# Side-chain recognition between a minibinder and an octanoyltransferase

The target is the octanoyltransferase of *Actinobacillus pleuropneumoniae* serotype 7.

Target sequence: MNQLIVRQLGVQPYEEIWHQMQDFTDNRNENTADEIWLVQHPSVFTQGSAGKPEHLLNPTNIPVVQTDRGGQITYHGEGQQVMYVLIDIKRLKAQGKDVSVRDLVTALEQCVVKTLADYGIEGYPKPDAPGVYINGKKICSLGLRIRQGRSFHGLAFNVNMDLTPFRNINPCGYAGLEMTQLKDYIAESEAQCDLVSPKLVAHFYNILGYNAQQIINK

Starting binder sequence: MRIYREERGDENLLVVEFDSPEEMDRFIEYVFDHHDNVDFYFNFGPDPLIVIFPVPEDEQDEIEREAREFQ

Predicted starting complex, target first:
Amino acid sequence: MNQLIVRQLGVQPYEEIWHQMQDFTDNRNENTADEIWLVQHPSVFTQGSAGKPEHLLNPTNIPVVQTDRGGQITYHGEGQQVMYVLIDIKRLKAQGKDVSVRDLVTALEQCVVKTLADYGIEGYPKPDAPGVYINGKKICSLGLRIRQGRSFHGLAFNVNMDLTPFRNINPCGYAGLEMTQLKDYIAESEAQCDLVSPKLVAHFYNILGYNAQQIINK
Amino acid sequence: MRIYREERGDENLLVVEFDSPEEMDRFIEYVFDHHDNVDFYFNFGPDPLIVIFPVPEDEQDEIEREAREFQ
């Protein structure tokens, strides 16, 4: 576990990236480095494997995609920093690393908590409600899939987006859950995905103990 | 630990529900240690503690036997 490839993908269609993650996960081998994909999506609702239809409250013009990640329904839109984590957990274990699925979930939570702390904001995970919260409002959603001992999907961090579509769903199955975003707490000029994502990556990189990084635009 | 199967569309799913996060984490680690094909999704919250295996029936049979013997 030495190198982490970071791909900066910009704004990409959800289904295309989702299928690319499946293909990457299915086709990678022992020599394929772990990757982080930094991406934003045009407006889309995504339903996780635990998703229940009653949590989509209202009809909308926004597409709904049934996915293979864990968790419930959520929303993606421009201004939300999505970070997909493509980690070969089985390979890490074969190399003698003490890394579990729990450790990966903790790394996703803590990279956001530490990024918020860089801005002087106290964020926290909840043991009974996946995600990262500020004063009871959710700022980051999480979801993972394990296939062939390899992770994909990841986190969605609300930076500078239109939160209105969240009113049409019960995220994480919670009725009345409020969403928030980074621009509600810091200057809008600072609340930008391209300024925030390097912090997310740096914290994730350090928490999981990678020691080499390569940044790729595409 | 509760174990059952579901059909969703064309998929047959093995569902394992755990009494504690510690039991769930230990079984996930057991699956990593004993199977070449590690394929599942899970609920991140403590309630319910569910891992879903969308694997072929013969692999489901093996995982179910292991889960029932796990304690």

All structures and outcomes here are computed predictions, and none has been checked by experiment.

## Round 1: Position 39

With glutamate in place of the binder's Asp39, predicted binding is essentially unchanged. Aspartate, on the third strand, forms a salt bridge with target Arg145 and lies against Arg147. The longer glutamate bridges to both arginines, but the added pairing brings no evident benefit. The starting design remains the current lead.

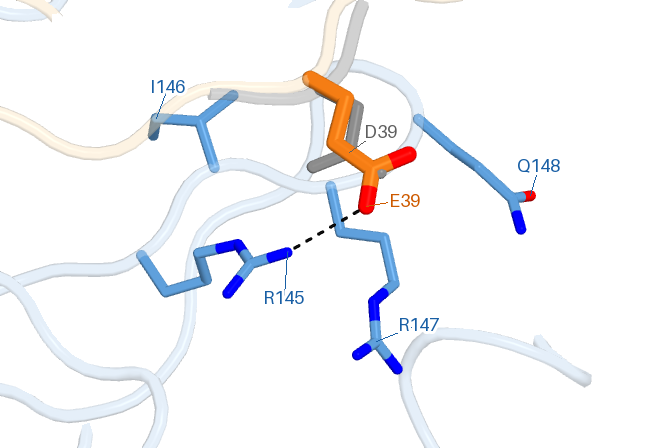
Glutamate (orange) in place of Asp39 (gray), with target Arg145, Ile146, Arg147 and Gln148 in blue. The close-ups each come from a single predicted structure, whose polar contacts are dashed; a bond that most other predictions lack is treated as absent in the text.

## Round 2: Position 35

Tyrosine in place of His35 ranks lower and is dropped. Either residue in this binder loop hydrogen-bonds to target Lys90 through its backbone, so the local contacts leave the result unexplained. Nearby, binder Glu29 loses touch with target Lys93 and Ser100, while binder Asp33 takes over the salt bridge to that lysine.

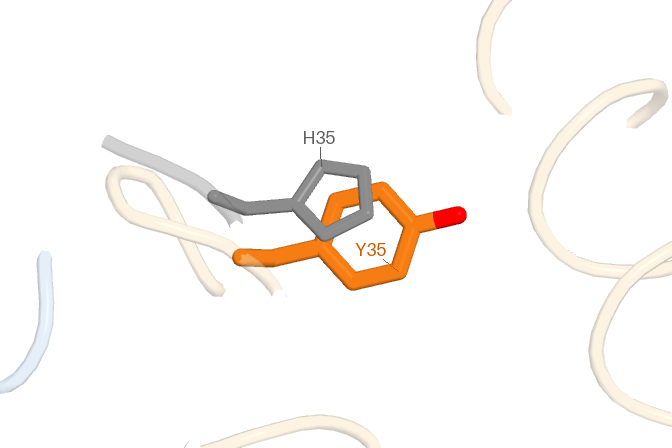
Tyrosine in place of His35, with no target residue near enough to be drawn.

## Round 3: Position 44

Tryptophan in place of Phe44 ranks level with the current lead and is not adopted. The loop phenylalanine rests on target Val105 and Pro130, and the larger indole also reaches Val101 and Arg102. The site appears to have room for a bigger ring without rewarding the extra coverage.

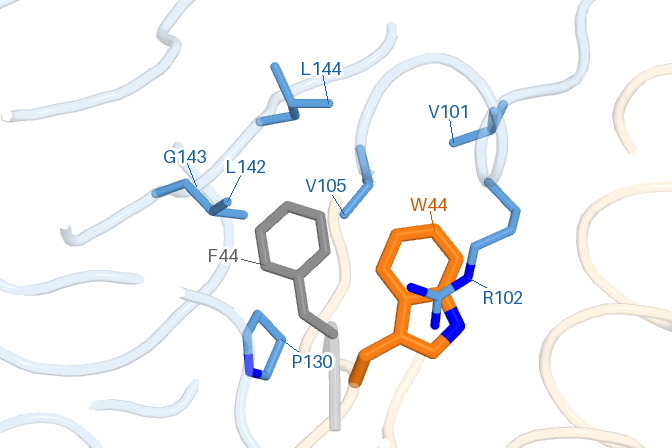
Tryptophan in place of Phe44, with target residues including Val101, Arg102, Val105 and Pro130.

## Round 4: Positions 32 and 35

Serine in place of both Phe32 and His35 is expected to reduce affinity. From the binder's first helix, Phe32 nestles among target Ile89, Lys90, Lys93, Val101 and Gly149, where aliphatic groups and lysine stems suit a nonpolar ring. Both serines merely graze Lys90, and the backbone hydrogen bonds to it disappear. Lost ring packing is a plausible cause, though the swaps are not separated. Neither is kept.

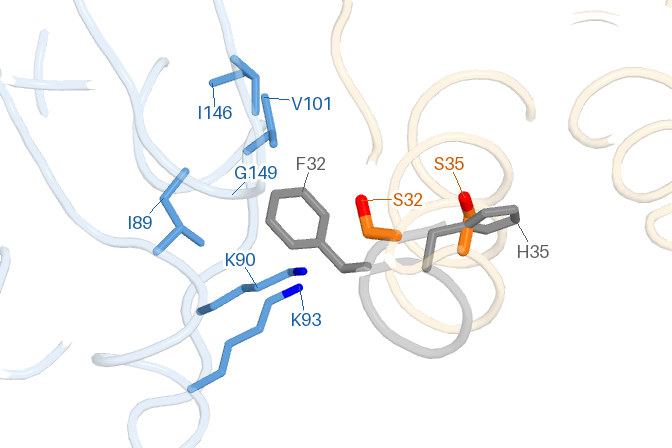
Serines in place of Phe32 and His35, with target residues including Ile89, Lys90, Lys93 and Val101.

## Round 5: Position 38

Methionine in place of Val38 underperforms in silico, so valine stays. Sitting just before the binder's third strand, valine makes backbone hydrogen bonds with target Gln148 and Gly149 and fits against the glycine. Methionine retains only the Gln148 bond. A compact, beta-branched residue may hold this stretch in position better than a long, flexible one.

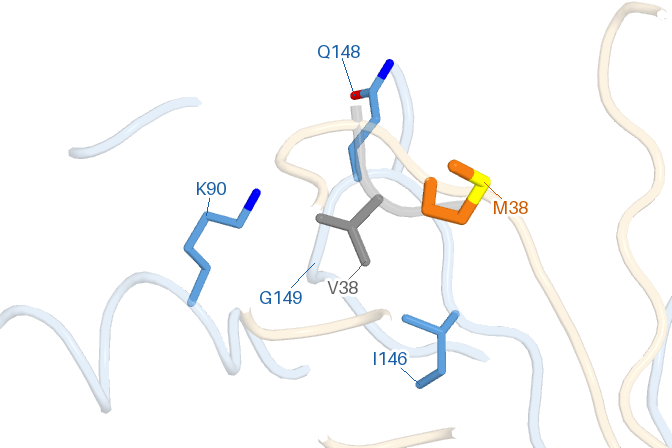
Methionine in place of Val38, with target Lys90, Ile146, Gln148 and Gly149.

## Round 6: Positions 32 and 40

With serine in place of Phe32 and tryptophan in place of Phe40, predicted binding is far weaker. Serine again gives up the ring's broad packing. Tryptophan preserves the strand's backbone pairing with target Ile146 and reaches Val101, while binder Asp25 and Glu29 lose their salt bridges. The added bulk evidently cannot make up for Phe32 and may carry its own cost. Both swaps are discarded.

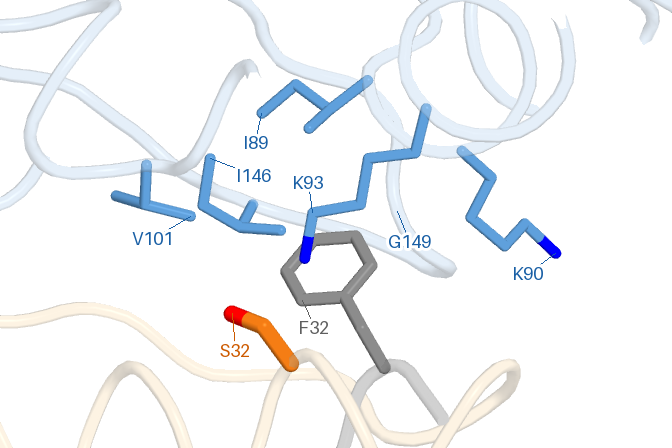
Serine in place of Phe32, with target residues including Lys90, Lys93, Val101 and Ile146.

## Round 7: Position 40

Leucine in place of Phe40 is expected to enhance affinity, and this design becomes the current lead. Like phenylalanine, leucine lies against target Ile146 and shares a backbone hydrogen bond with it. Binder Asn37 also comes to rest on target Gln148. An aliphatic side chain is a reasonable partner for isoleucine, but such similar contacts do not reveal why it does better.

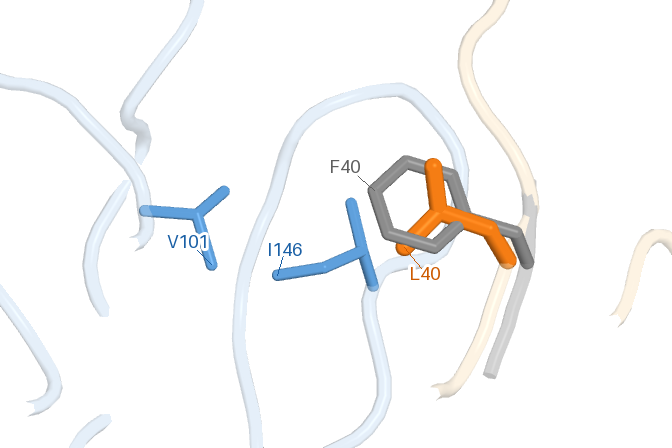
Leucine in place of Phe40, with target Val101 and Ile146.

## Round 8: Positions 8 and 32

Lysine in place of Arg8, together with valine in place of Phe32, ranks far lower and is rejected. On the binder's first strand, lysine maintains arginine's hydrogen bond to the backbone of target Ser49, though not its packing. Valine only skims target Lys90, Lys93 and Val101. Position 32 is the likelier culprit, suggesting that a nonpolar residue there also needs reach.

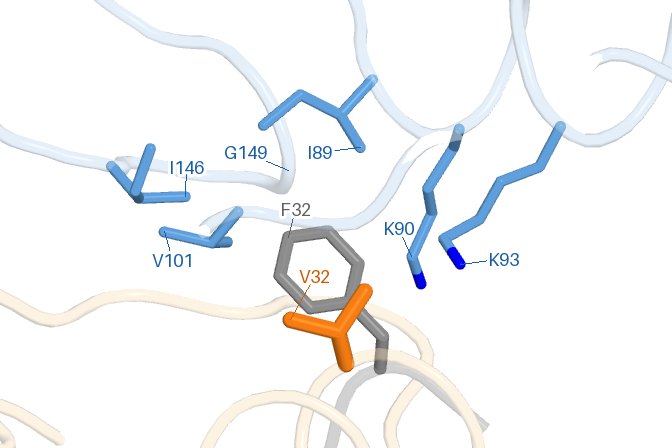
Valine in place of Phe32, with target residues including Ile89, Lys90, Lys93 and Val101.

## Round 9: Position 32

Predicted binding is weaker with glutamine in place of Phe32. The backbone hydrogen bond to target Lys90 survives, but the ring's packing is gone, and new salt bridges from binder Asp33 and Asp36 to target Lys93 and Lys90 do not compensate. Made alone, this swap is the clearest evidence that the patch prefers a large hydrophobic group. Phenylalanine is retained.

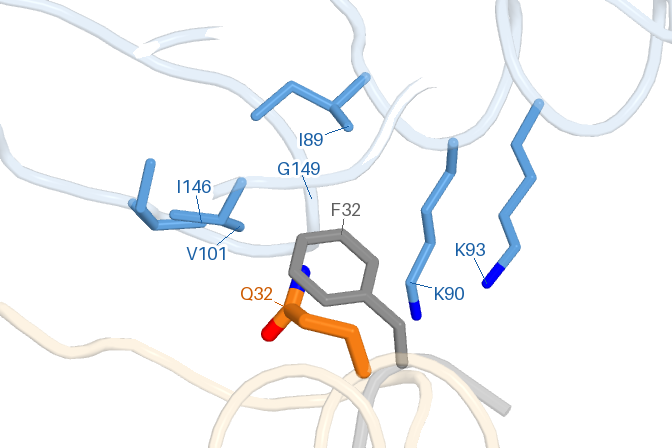
Glutamine in place of Phe32, with target residues including Ile89, Lys90, Lys93 and Val101.

## Round 10: Positions 21 and 45

A design with leucine in place of Pro21 and tryptophan in place of Gly45 ranks slightly lower and is set aside. Both original residues are marginal to the interface. Leucine, in the first helix, now leans on target Arg102. The loop tryptophan covers target Asp128, Ala129 and Tyr174 and bonds to Asp128 through the backbone. These gains do not explain the dip, which might reflect the backbone preferences of proline or glycine.

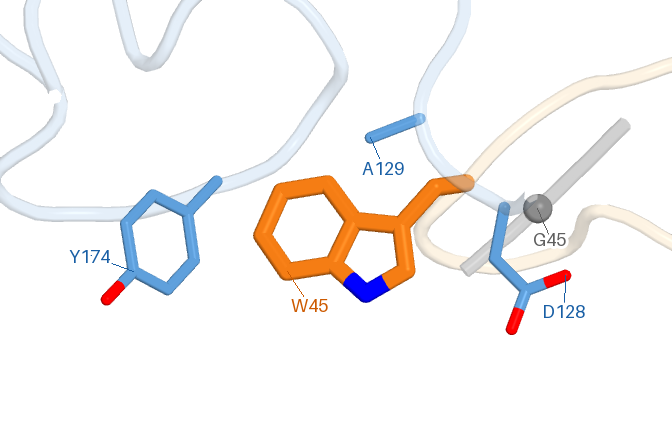
Tryptophan in place of Gly45, with target Asp128, Ala129 and Tyr174.

## Round 11: Position 39

Glutamate in place of Asp39, now beside binder Leu40, underperforms in silico and is not kept. It still lies along target Arg147, but trades the Arg145 salt bridge for a hydrogen bond to the backbone of Gln148. Binder Glu11 pairs with target Arg145 instead. The same swap is neutral in round 1, where the bridge survives, so this particular charge pair may matter.

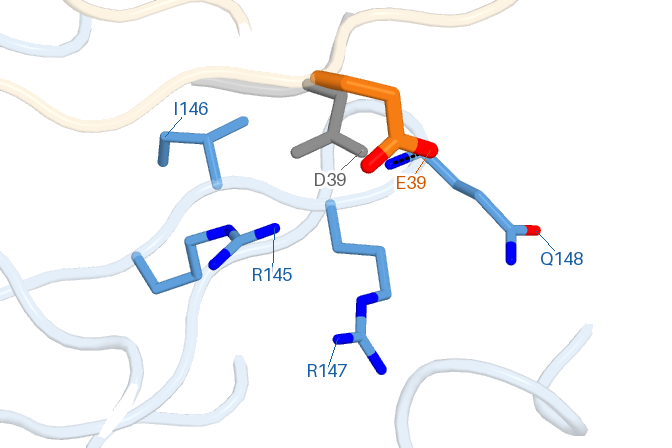
Glutamate in place of Asp39, with target Arg145, Ile146, Arg147 and Gln148.

## Round 12: Positions 8 and 41

Glutamine in place of Arg8 and phenylalanine in place of Tyr41 leave the ranking about the same. Glutamine reproduces arginine's contacts with target Ser49. On the third strand, phenylalanine keeps tyrosine's footing on target Ser49, Gly70 and Arg145 and adds Arg69. Neither the charge at position 8 nor the hydroxyl at 41 seems essential. The current lead stands.

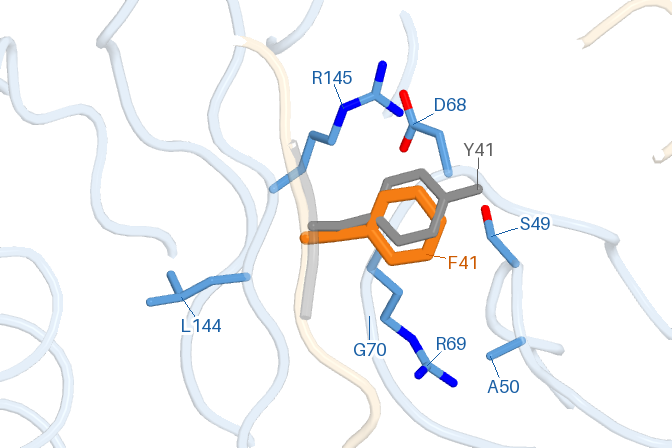
Phenylalanine in place of Tyr41, with target residues including Ser49, Arg69, Gly70 and Arg145.

## Round 13: Positions 29 and 39

Glutamine in place of Glu29, combined with glutamate in place of Asp39, is expected to reduce affinity sharply. The helix's salt bridge to target Lys93 becomes a hydrogen bond, and binder Glu39 again abandons target Arg145 for the Gln148 backbone. The drop exceeds that for Glu39 alone, suggesting a further cost in removing the charge opposite the lysine. Neither swap goes forward.

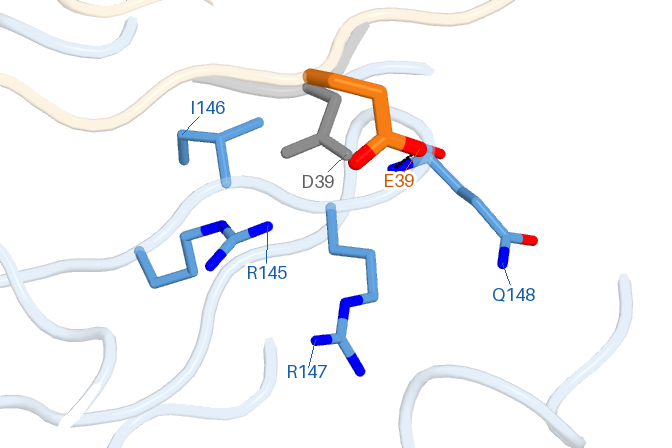
Glutamate in place of Asp39, beside target residues Arg145 through Gln148.

## Round 14: Position 44

With valine in place of Phe44, predicted binding is probably weaker, and the swap is left out. The ring sits against target Arg102, Val105 and Pro130, whereas valine leaves Val105 and only brushes Arg102 and the loop around Pro130. It may simply be too short to span the gap.

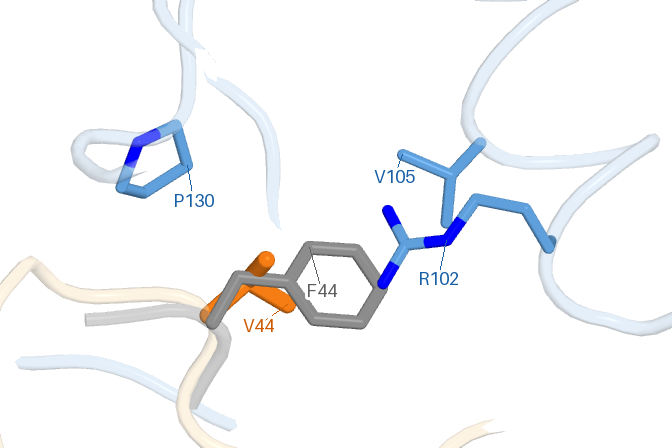
Valine in place of Phe44, with target Arg102, Val105 and Pro130.

## Round 15: Positions 8 and 38

Leucine in place of both Arg8 and Val38 ranks much lower, leaving the current lead unchanged. Binder Leu8 touches target Ser49, but its side chain cannot donate arginine's hydrogen bond. Binder Leu38, like methionine earlier, keeps the backbone bond to target Gln148 and loses the one to Gly149. Either swap could be responsible, as could the accompanying loss of contacts from binder Glu29.

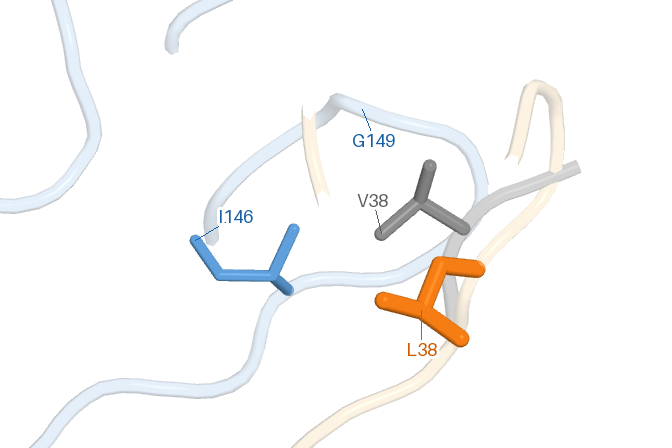
Leucine in place of Val38, with target Ile146 and Gly149.

## Round 16: Positions 41 and 44

Valine in place of Tyr41, paired with tyrosine in place of Phe44, outperforms the current lead in silico, and both swaps are carried forward. Valine, a good strand former, stays against target Gly70 and Arg145 while exchanging Ser49 for Ala50 and Arg69. Tyrosine preserves the ring's contacts with target Arg102, Val105 and Pro130 and adds a hydrogen bond to Arg102. A closer strand fit or the new bond could each help, so the credit belongs to the pair.

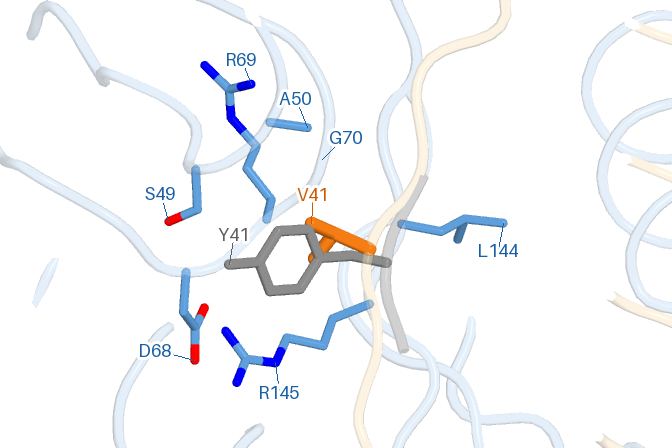
Valine in place of Tyr41, with target residues including Ala50, Arg69, Gly70 and Arg145.

## Round 17: Position 41

Threonine in place of Val41 makes no appreciable difference to predicted binding, so valine remains. Similar in shape, threonine keeps the contacts with target Arg69, Gly70 and Arg145, leaves Ala50, and hydrogen-bonds to Ser49. That bond may only repay the cost of taking the hydroxyl out of water.

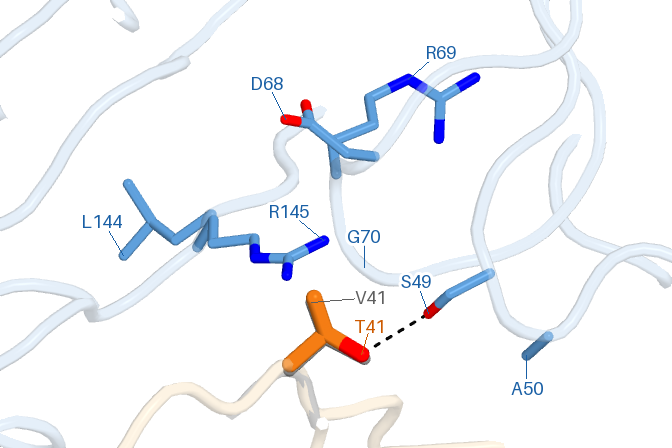
Threonine in place of Val41, with target residues including Ser49, Arg69, Gly70 and Arg145.

## Round 18: Positions 36 and 40

With proline in place of Asp36 and phenylalanine in place of Leu40, the design ranks slightly higher and becomes the current lead. Proline surrenders a salt bridge to target Lys90 and makes only glancing contact. The restored phenylalanine engages target Ile146 as leucine does, while binder Phe32 picks up contact with target Ile89 and Lys90. Proline might stiffen the loop after the helix and help seat that ring, but neither swap is tested alone in this setting.

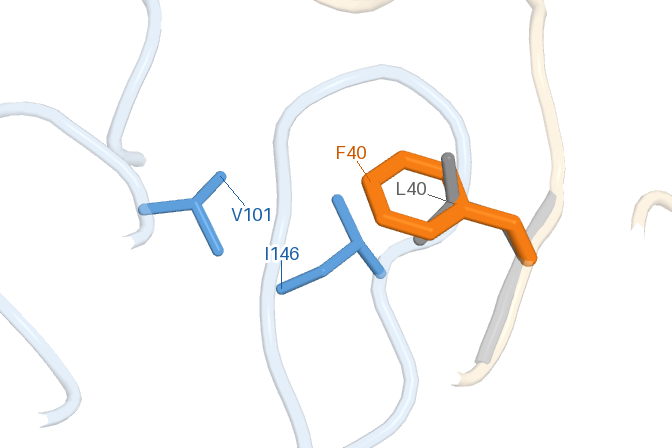
Phenylalanine in place of Leu40, with target Val101 and Ile146.

## Round 19: Positions 8 and 38

Lysine in place of Arg8 and threonine in place of Val38 together rank on a par with the current lead and are not adopted. Lysine loses the hydrogen bond to target Ser49, while binder Asp47 gains a salt bridge to target Lys52. Threonine keeps valine's backbone bond to target Gln148, consistent with a preference for small, beta-branched residues here.

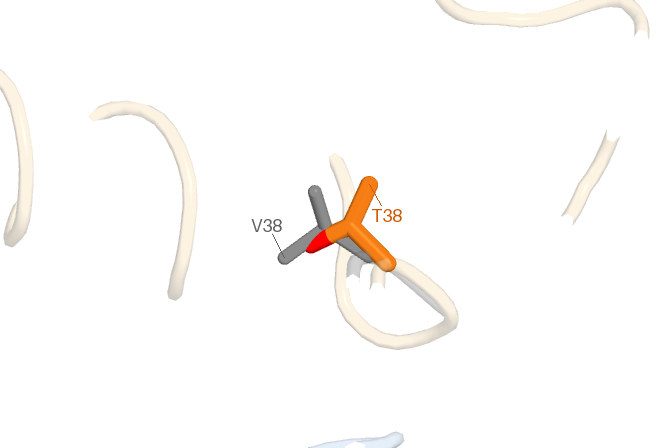
Threonine in place of Val38, with no target residue near enough to be drawn.

## What the target wants from a binder

The best design overall comes from round 18 and ranks far higher than the start. It carries proline in place of Asp36, valine in place of Tyr41 and tyrosine in place of Phe44, and its interface is predicted with confidence.

Final binder sequence: MRIYREERGDENLLVVEFDSPEEMDRFIEYVFDHHPNVDFVFNYGPDPLIVIFPVPEDEQDEIEREAREFQ

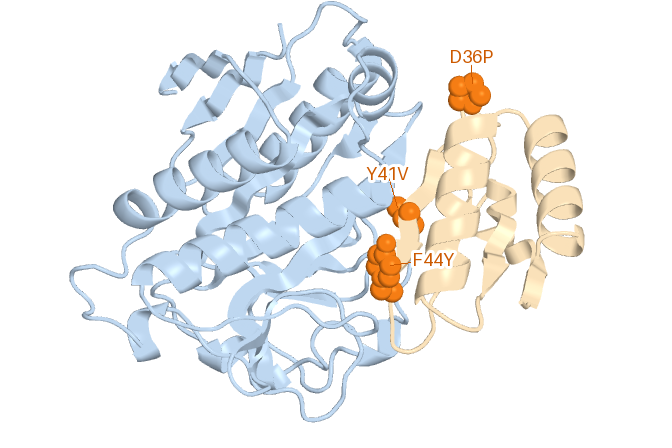
The final complex, with the target in pale blue, the binder in pale orange and side chains that differ from the start as orange spheres.

The predictions favor a binder whose residues 38 and 40 pair through the backbone with target Gln148 and Ile146. Along this stretch, they prefer valine or threonine at 38, aspartate at 39 facing target Arg145 and Arg147, and phenylalanine or leucine at 40. Valine or threonine at 41 suits the target's loops around Ser49 and Arg69.

Aromatic rings supply much of the modelled packing. Binder Phe32 fills the patch formed by target Ile89, Lys90, Lys93 and Val101. Binder Phe42, never varied, meets target Val101, Val105 and Leu144, and a ring at binder position 44 covers target Arg102 and Val105. An acidic helix residue opposite target Lys93 also appears useful, a role that passes from binder Glu29 to Asp33.

The predictions disfavor small or polar residues at binder position 32, longer side chains at 38, tyrosine at 35, glutamate at 39 where it lets go of target Arg145, and probably a short side chain at 44. Extra bulk and added contacts alone are not reliably expected to enhance affinity.